# Fitting a helical minibinder to a DUF3168 protein from Iodidimonas

This site poses a problem of mixed chemistry. Its strands and loops present hydrophobic side chains right beside carboxylates and exposed backbone, so a binder has to cover the greasy parts without stranding polar groups away from water. The target was a DUF3168 domain-containing protein from Iodidimonas, possibly a single domain of it, and the binder had 79 residues. Every structure and binding outcome here was computed, not measured.

Target sequence: MTVDASWGLHRAILAALREDKAVLACVGGPEAIGDESRRPCGDGPQGKDGEKICGQGGEHGGRENGKKDQAHPSIKLGASSTACWHSATFDGQEHTLTLDLESPKGDMAVRQMAAAVIERLHDADLLIPGHALIELQFECSETHAPDAQGITHCRMFFKALTVSD

Starting binder: NPEDRVYSFEELMRLVESVREAMDRAGPFDRIMRQARRALDKIAADIEEYRDDPEEFERESPIMGRLLRALLRRVARRQ

Co-folded model of the target and the binder:
């Protein structure tokens, strides 16, 4: 049993979103829901010759060289933090979590997505191995004007309390 | 601010009993409710553990009250 519930909590949140029909209708599929490990590949120039020379066992037609600016809705688990306390018989944590929502379909699409996320997560029962989830609550959100590519962004904040088993 | 208040031993134990009664009324326990019941039992044990240490009790009682109120709300949602 670990003192830190954050990994299990993050996994439970993502699984709950990926299984929810209303959320999936907003994003198009579970592949659009993930953690923030999806970063732009900004290391060094990519070799265009390497694309032509890739072996046939490599990707064929799977490369997205000309499609990088095509956007789709997504939900990413963003920055999080924990505050711990230790008690005589258990360890507890207060979690602050963010979800980063984005969509090229405009402000109302992002608001519908946020509403679906709140419906699924606010006061939700989630099973976390080794920890009891005592509370999970939506706190607030910030919706920003569309960026230069017309993508609307919304950051949602949740708070959770967990107690170790 | 009710979330920051210090609770007495008697207030915390009344909350524990309220959560226990609500859990008993909720009927059969699945794995999630069993986790919640174990958490309740540990919180109750810690309240008893801190009873004779006024400094520690005063420090911990606000979070204990918050946890118990959250548990009570959670059990109410399952009914």
């Amino acid at each position: 049993m670990t003192v830190d519930a954050s990994w299990g909590l993050h996994r439970a949140i993502l699984a709950a979103l990926r299984e929810d029909k209303a959320v999936l209708a907003c994003v198009g599929g579970p592949e659009a829901i993930g953690d923030e490990s999806r970063r732009p590949c900004g290391d060094g120039p990519q070799g265009k010759d390497g694309e032509k020379i890739c072996g046939q066992g490599g990707e064929h037609g799977g490369r997205e060289n000309g499609k990088k600016d095509q956007a789709h809705p997504s939900i990413k688990l963003g920055a999080s933090s924990t505050a711990c306390w230790h008690s005589a018989t258990f360890d507890g944590q207060e979690h602050t979590l963010t979800l980063d929502l984005e969509s090229p379909k405009g402000d109302m699409a992002v608001r519908q997505m946020a509403a679906a996320v709140i419906e699924r997560l606010h006061d939700a029962d989630l099973l976390i191995p080794g920890h009891a989830l005592i509370e999970l609550q939506f706190e607030c959100s910030e919706t920003h004007a569309p960026d230069a590519q017309g993508i609307t962004h919304c950051r949602m904040f949740f708070k959770a309390l967990t107690v170790s088993d | 601010n009710p979330e920051d208040r210090v609770y007495s031993f008697e207030e915390l134990m009344r909350l524990v009993e309220s959560v226990r009664e609500a859990m008993d009324r909720a009927g059969p326990f699945d794995r999630i409710m069993r986790q919640a019941r174990r958490a309740l039992d540990k919180i109750a044990a810690d309240i008893e553990e801190y009873r004779d240490d006024p400094e520690e009790f005063e420090r911990e009682s606000p979070i204990m009250g918050r946890l118990l109120r959250a548990l009570l709300r959670r059990v109410a949602r399952r009914q």

In the starting model, binder helices 2 and 3 lay across the target's W85 to F90 stretch, its D123 to E135 segment and its C-terminal residues. Each trial mutated the best design so far, called the template. All mutations were in the binder.

## 1. E17R and D46S

E17R with D46S appeared beneficial to predicted binding, and the pair became the new template. In helix 2, D46 had hydrogen-bonded to the target's S87 and T89 and to the backbone of A88 and T89. Serine gave up the S87 bond but kept the others, while binder E60 took over from Y50 in bonding to S87.

A small, neutral side chain may be cheaper to bury against this loop than a carboxylate. Position 17, in helix 1, had no lasting target contact either way, though its charge reversal could still have contributed.

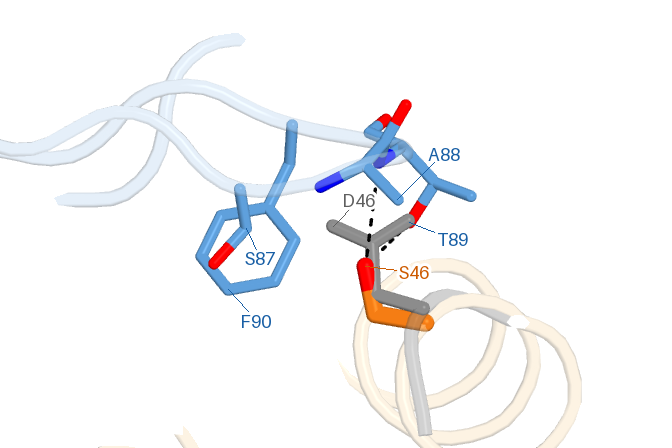
D46S beside target S87, A88, T89 and F90, with the old side chain gray, the new one orange and target residues blue. Here and below, any dashes link polar atoms that lie close in one sampled model; the text follows the consensus of the predictions, so the two can differ.

## 2. Q35M and R74Y

Think of Q35M plus R74Y as a major downgrade to predicted binding, so the template stood. The amide of Q35, in helix 2, had bonded to the backbone of target I128 and H131. Methionine could only rest against H131 and A132. In helix 3, R74 had formed a salt bridge with target D125 and a hydrogen bond to the L133 backbone, whereas tyrosine merely grazed D125 and I134. Both helices lost polar anchors, which probably explains the size of the drop.

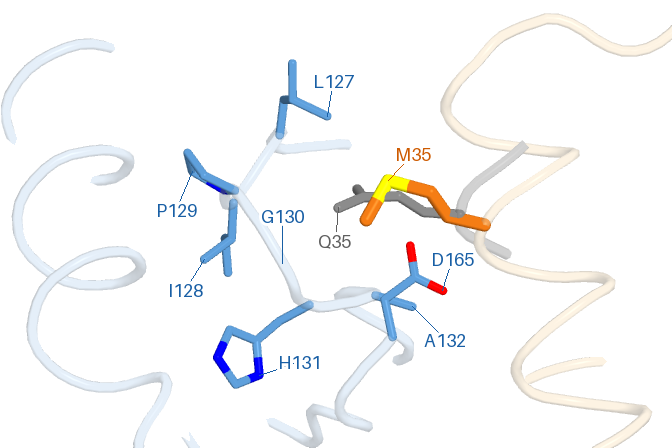
Q35M with target residues L127 to A132 and D165.

## 3. I32V and R74Y

The I32V and R74Y substitutions reduced predicted affinity and were dropped. In helix 2, I32 had spanned target D125, L126 and L127, but the shorter valine reached only L127. Y74 leaned on D125 without replacing arginine's salt bridge or backbone bond. A second loss involving R74Y cast suspicion on it, although it was never tested alone.

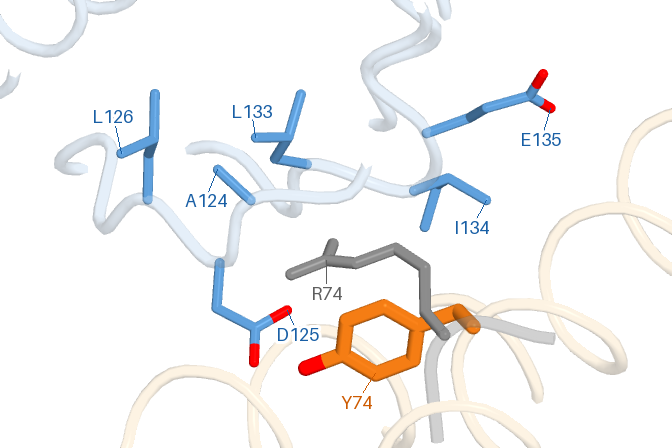
R74Y near target A124 to L126 and L133 to E135.

## 4. L67Y and R77Y

L67Y and R77Y, both in helix 3, disfavored binding in the prediction, leaving the template unchanged. L67 had sat among target W85, F90 and I134. Tyrosine left W85, reached L161 and V163, and bonded to the backbone of Q93 and T162. Meanwhile, R77Y removed a salt bridge to target D123, and the binder's S46 and E60 lost bonds to T89 and S87, respectively. The new contacts apparently did not repay those losses.

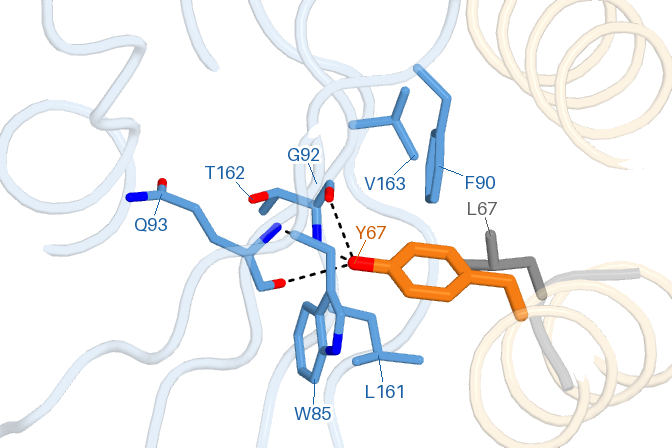
L67Y among target W85, F90, Q93, L161, T162 and V163.

## 5. I43V and E49D

After I43V and E49D, the binder showed a large loss in predicted affinity, and neither was kept. Each shortened a helix 2 side chain by one carbon. V43 still met target F90, but D49 lost the contact that glutamate had made with A88. Binder R31 also came away from L127, and S46 and E60 lost bonds to A88 and S87. Such scattered changes suggest that the binder had settled differently on the target.

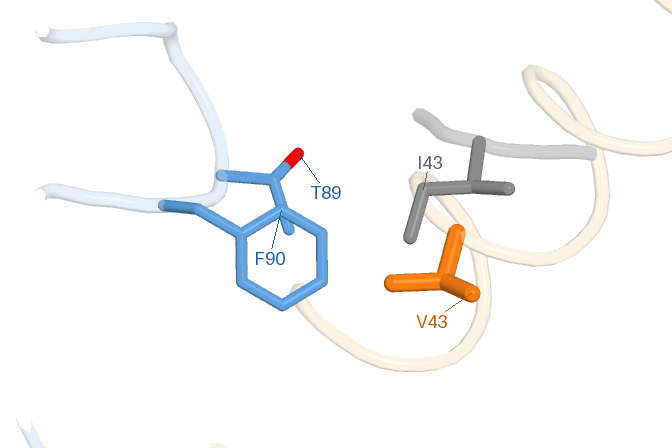
I43V beside target T89 and F90, with the old binder laid onto the new pose.

## 6. R31Q, A36V, I43L and A70S

R31Q, A36V, I43L and A70S together appeared strongly detrimental to predicted binding and were discarded. In helix 2, Q31 and L43 stayed against target L127 and F90, and V36 lost alanine's faint touch on A132. In helix 3, S70 hydrogen-bonded to target E135, where alanine had simply rested. These modest changes hardly explain the outcome. A better clue may be that binder S46 lost its bonds to the A88 and T89 backbone.

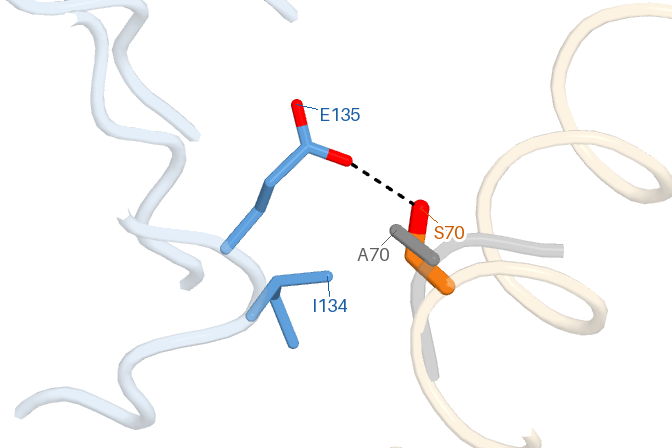
A70S next to target I134 and E135.

## 7. E3R, A36W, E60Q and I63M

Think of E3R, A36W, E60Q and I63M as a predicted upgrade to binding, and all four entered the template. Where A36 had only brushed target A132, tryptophan lay against D125 and bonded to the L133 backbone, as its ring NH allows. In helix 3, Q60 kept glutamate's bond to target S87 and added one to the H86 backbone, plausibly because an amide can donate hydrogen bonds as well as accept them.

M63 kept isoleucine's contact with target W85. R3, in the N-terminal loop, came near the like-charged target K159, hardly an obvious benefit. No single mutation could be given the credit.

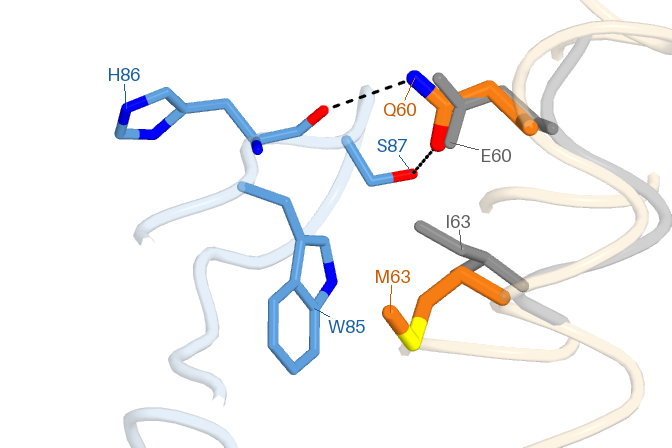
E60Q and I63M alongside target W85, H86 and S87.

## 8. R3E, W36A, S46A and F57L

The R3E, W36A, S46A and F57L substitutions were about neutral for predicted affinity, so the template stayed. E3 exchanged one like-charged target neighbor, K159, for another, E94. A36 gave up tryptophan's contacts, although binder R74 regained the L133 backbone bond. A46 lost the bonds to target S87 and A88 but held T89 through its own backbone. Position 57, in helix 3, remained off the interface.

In this combination, R3, W36 and the S46 hydroxyl all looked dispensable. Small size may be what matters most at position 46.

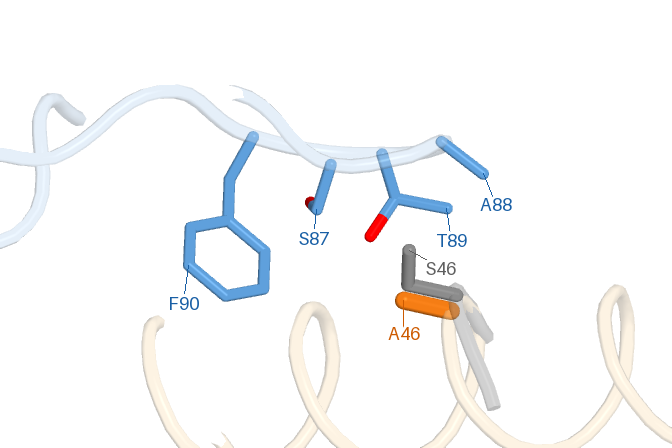
S46A against target S87, A88, T89 and F90.

## 9. A39W and R66W

A39W and R66W within the binding region strongly disfavored predicted binding and were not retained. In helix 3, R66 had formed salt bridges with target E94 and E135, while tryptophan kept only the contact with L161. In helix 2, W39 met target V163 as alanine had, but nearby binder K42 lost bonds to T89 and S164. Lost charge pairing, crowding by the larger ring at 39, or both could account for this.

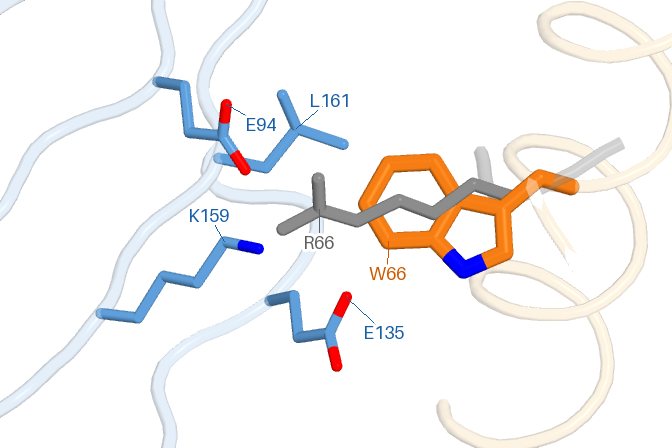
R66W among target E94, E135, K159 and L161.

## 10. N1S and R74K

After N1S and R74K, predicted affinity was roughly level with the template, which was retained. The N-terminal residue stayed clear of the target. Lysine preserved the salt bridge to target D125 and the A124 backbone bond, and traded a backbone bond to I134 for one to D123. Set beside the tyrosine trials, this suggested that position 74 needs a flexible cation, though not specifically arginine.

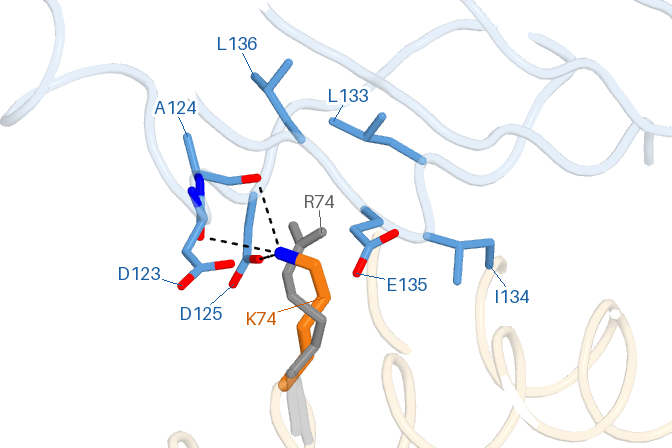
R74K with target D123 to D125 and L133 to L136.

## 11. R31W and S46Q

R31W with S46Q appeared highly detrimental to computed binding and was rejected. W31 still lay against target L127, but binder I32 lost L126 and L127, and Q35 lost its bond to the I128 backbone. Q46 kept S87 and F90 while giving up the target's A88 and T89. Extra bulk at either position may have pushed helix 2 away, consistent with serine and alanine both fitting at 46.

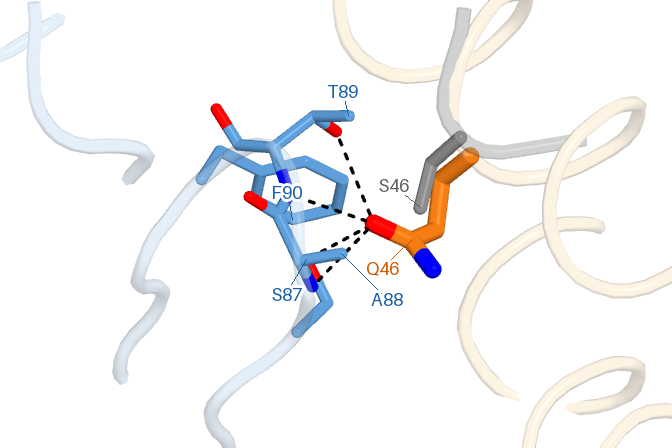
S46Q beside target S87, A88, T89 and F90.

## 12. R66Y and L67Q

Think of R66Y plus L67Q as a downgrade to predicted binding, and the template again stood. Y66 kept target L161 and hydrogen-bonded to E135, but could not reproduce arginine's salt bridges. L67 had nestled among target F90, I134, L161 and V163, whereas glutamine only skimmed W85, F90 and I134. The likely problem was a double mismatch, with a neutral ring facing acids and a polar amide facing hydrocarbon.

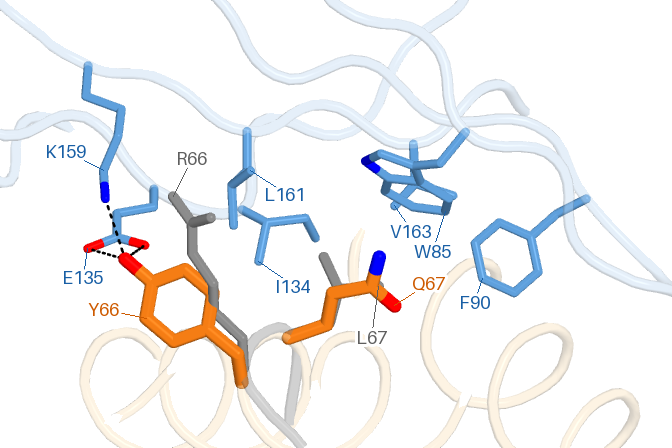
R66Y and L67Q with target W85, F90, I134, E135, K159, L161 and V163.

## 13. R31Q, K42L, I43Y and R78A

The R31Q, K42L, I43Y and R78A substitutions sharply reduced predicted affinity and were set aside. In helix 2, K42 had bonded to the backbone of target S164 and D165, which leucine's side chain cannot do. R78A, in helix 3, removed a salt bridge to target D125, and binder R38 lost its own to D165. Q31 kept L127, and Y43 added V163 to its F90 contact, but extra hydrophobic contact seemingly could not replace the polar links.

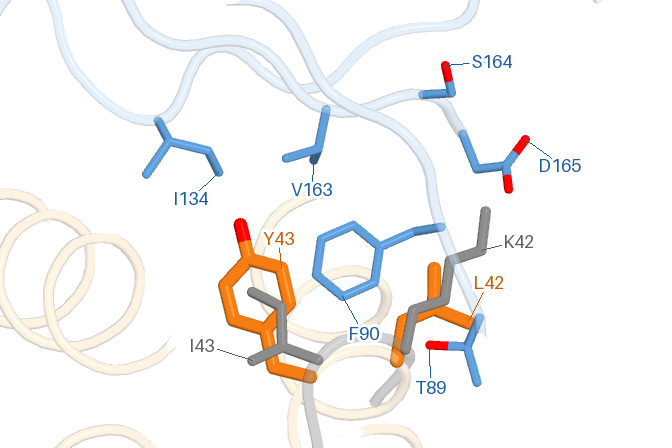
K42L and I43Y near target T89, F90, I134 and V163 to D165.

## 14. K42E, Q60P, L67M and L71E

K42E, Q60P, L67M and L71E heavily disfavored binding in the model, and none was carried forward. E42 still touched target F90 but lost lysine's hydrogen bonds, bringing negative charge toward the acidic C-terminus. P60 let go of target H86 and S87 and may have strained helix 3. Further along that helix, E71 put a carboxylate against target I134, where leucine had been a natural match. M67 swapped F90 for W85 and looked the mildest change, though the blame could not be apportioned.

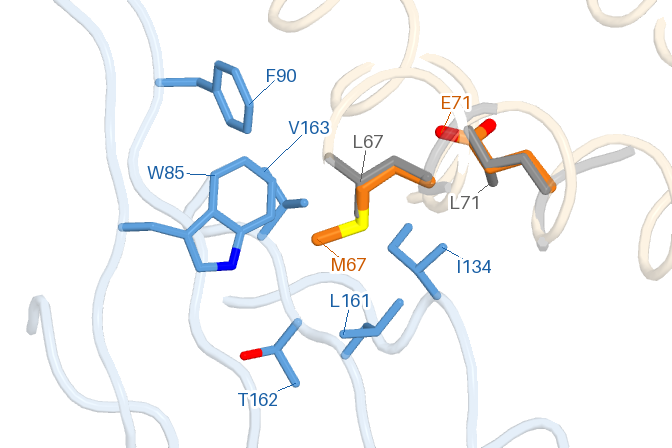
L67M and L71E among target W85, F90, I134 and L161 to V163.

## 15. A26V and Q35K

After A26V and Q35K, the binder showed approximate parity in predicted affinity, so the template was unchanged. Position 26, in a loop, stayed away from the target. Unlike methionine, K35 preserved glutamine's bonds to the backbone of target I128 and H131. It also formed a salt bridge with D165, but binder R38 lost that same partner, so the gain may have cancelled out. A hydrogen-bond donor seemed to be the useful feature at 35.

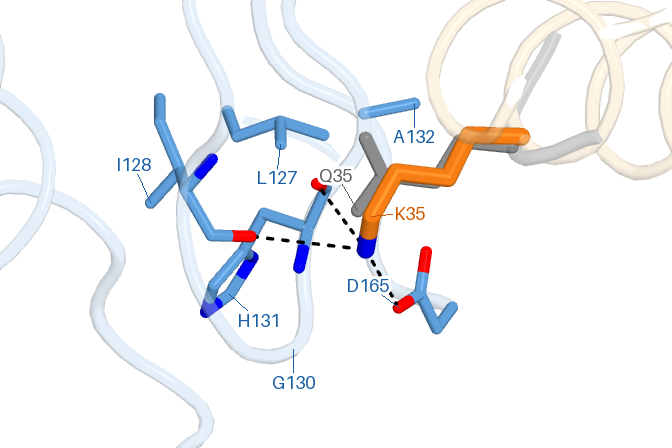
Q35K with target L127, I128, G130, H131, A132 and D165.

## 16. W36M, Q60F, A70F and L71M

W36M, Q60F, A70F and L71M appeared detrimental to predicted binding and were not adopted. M36 only brushed target A132 to I134 and lost tryptophan's backbone bond, though alanine had been tolerated without it. F60 lay against target H86 and S87 but could not replace glutamine's hydrogen bonds. F70 touched target E135 and Q137, while binder R73 lost its salt bridge to E135. M71 kept I134. The polar losses around the two phenylalanines seemed the likelier cause.

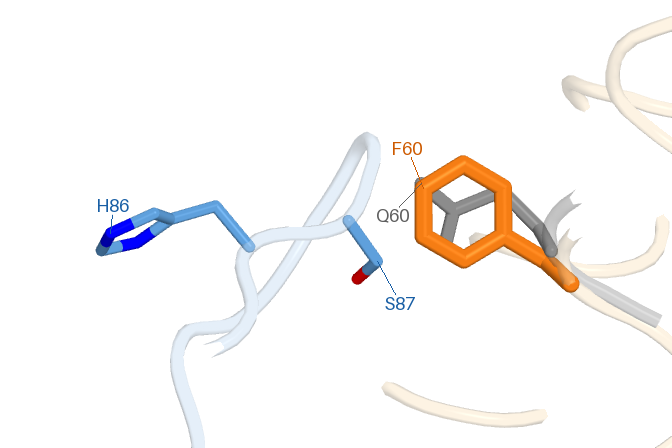
Q60F beside target H86 and S87.

## What this target wants from a binder

The best design came from trial 7 and carried E3R, E17R, A36W, D46S, E60Q and I63M. It was predicted to bind better than the starting binder, with a confidently modelled interface.

Final binder: NPRDRVYSFEELMRLVRSVREAMDRAGPFDRIMRQWRRALDKIAASIEEYRDDPEEFERQSPMMGRLLRALLRRVARRQ

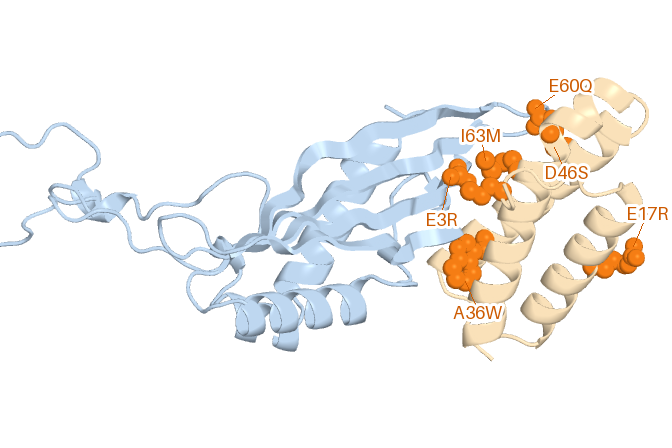
The whole final complex, with the target pale blue, the binder pale orange and side chains that differ from the start as orange spheres.

Mutations always came in groups, so these preferences are inferences. The predictions favor a hydrophobic center, with binder I43, L67 and L71 covering the target's F90, I134, L161 and V163, and with M63 on W85 and I32 near L127. Every trial that changed 43 or 67 lost ground, even with conservative replacements.

Around that center, they favor cations facing the target's acids: R66 for E94 and E135, arginine or lysine at 74 for D125, and K42 by the C-terminus, supported by R38, R73 and R78. Exposed target backbone is best met by donors, namely glutamine or lysine at 35 and glutamine at 60. Position 46 suits serine or alanine, and 36 accepts tryptophan without clearly needing it.

The predictions argue against trading those cations and donors for aromatic or greasy residues, putting polar groups at 67 or 71, and adding bulk at 39, 46 or 70. They also favor leaving R31 alone, since every design that replaced it fared far worse despite keeping the L127 contact.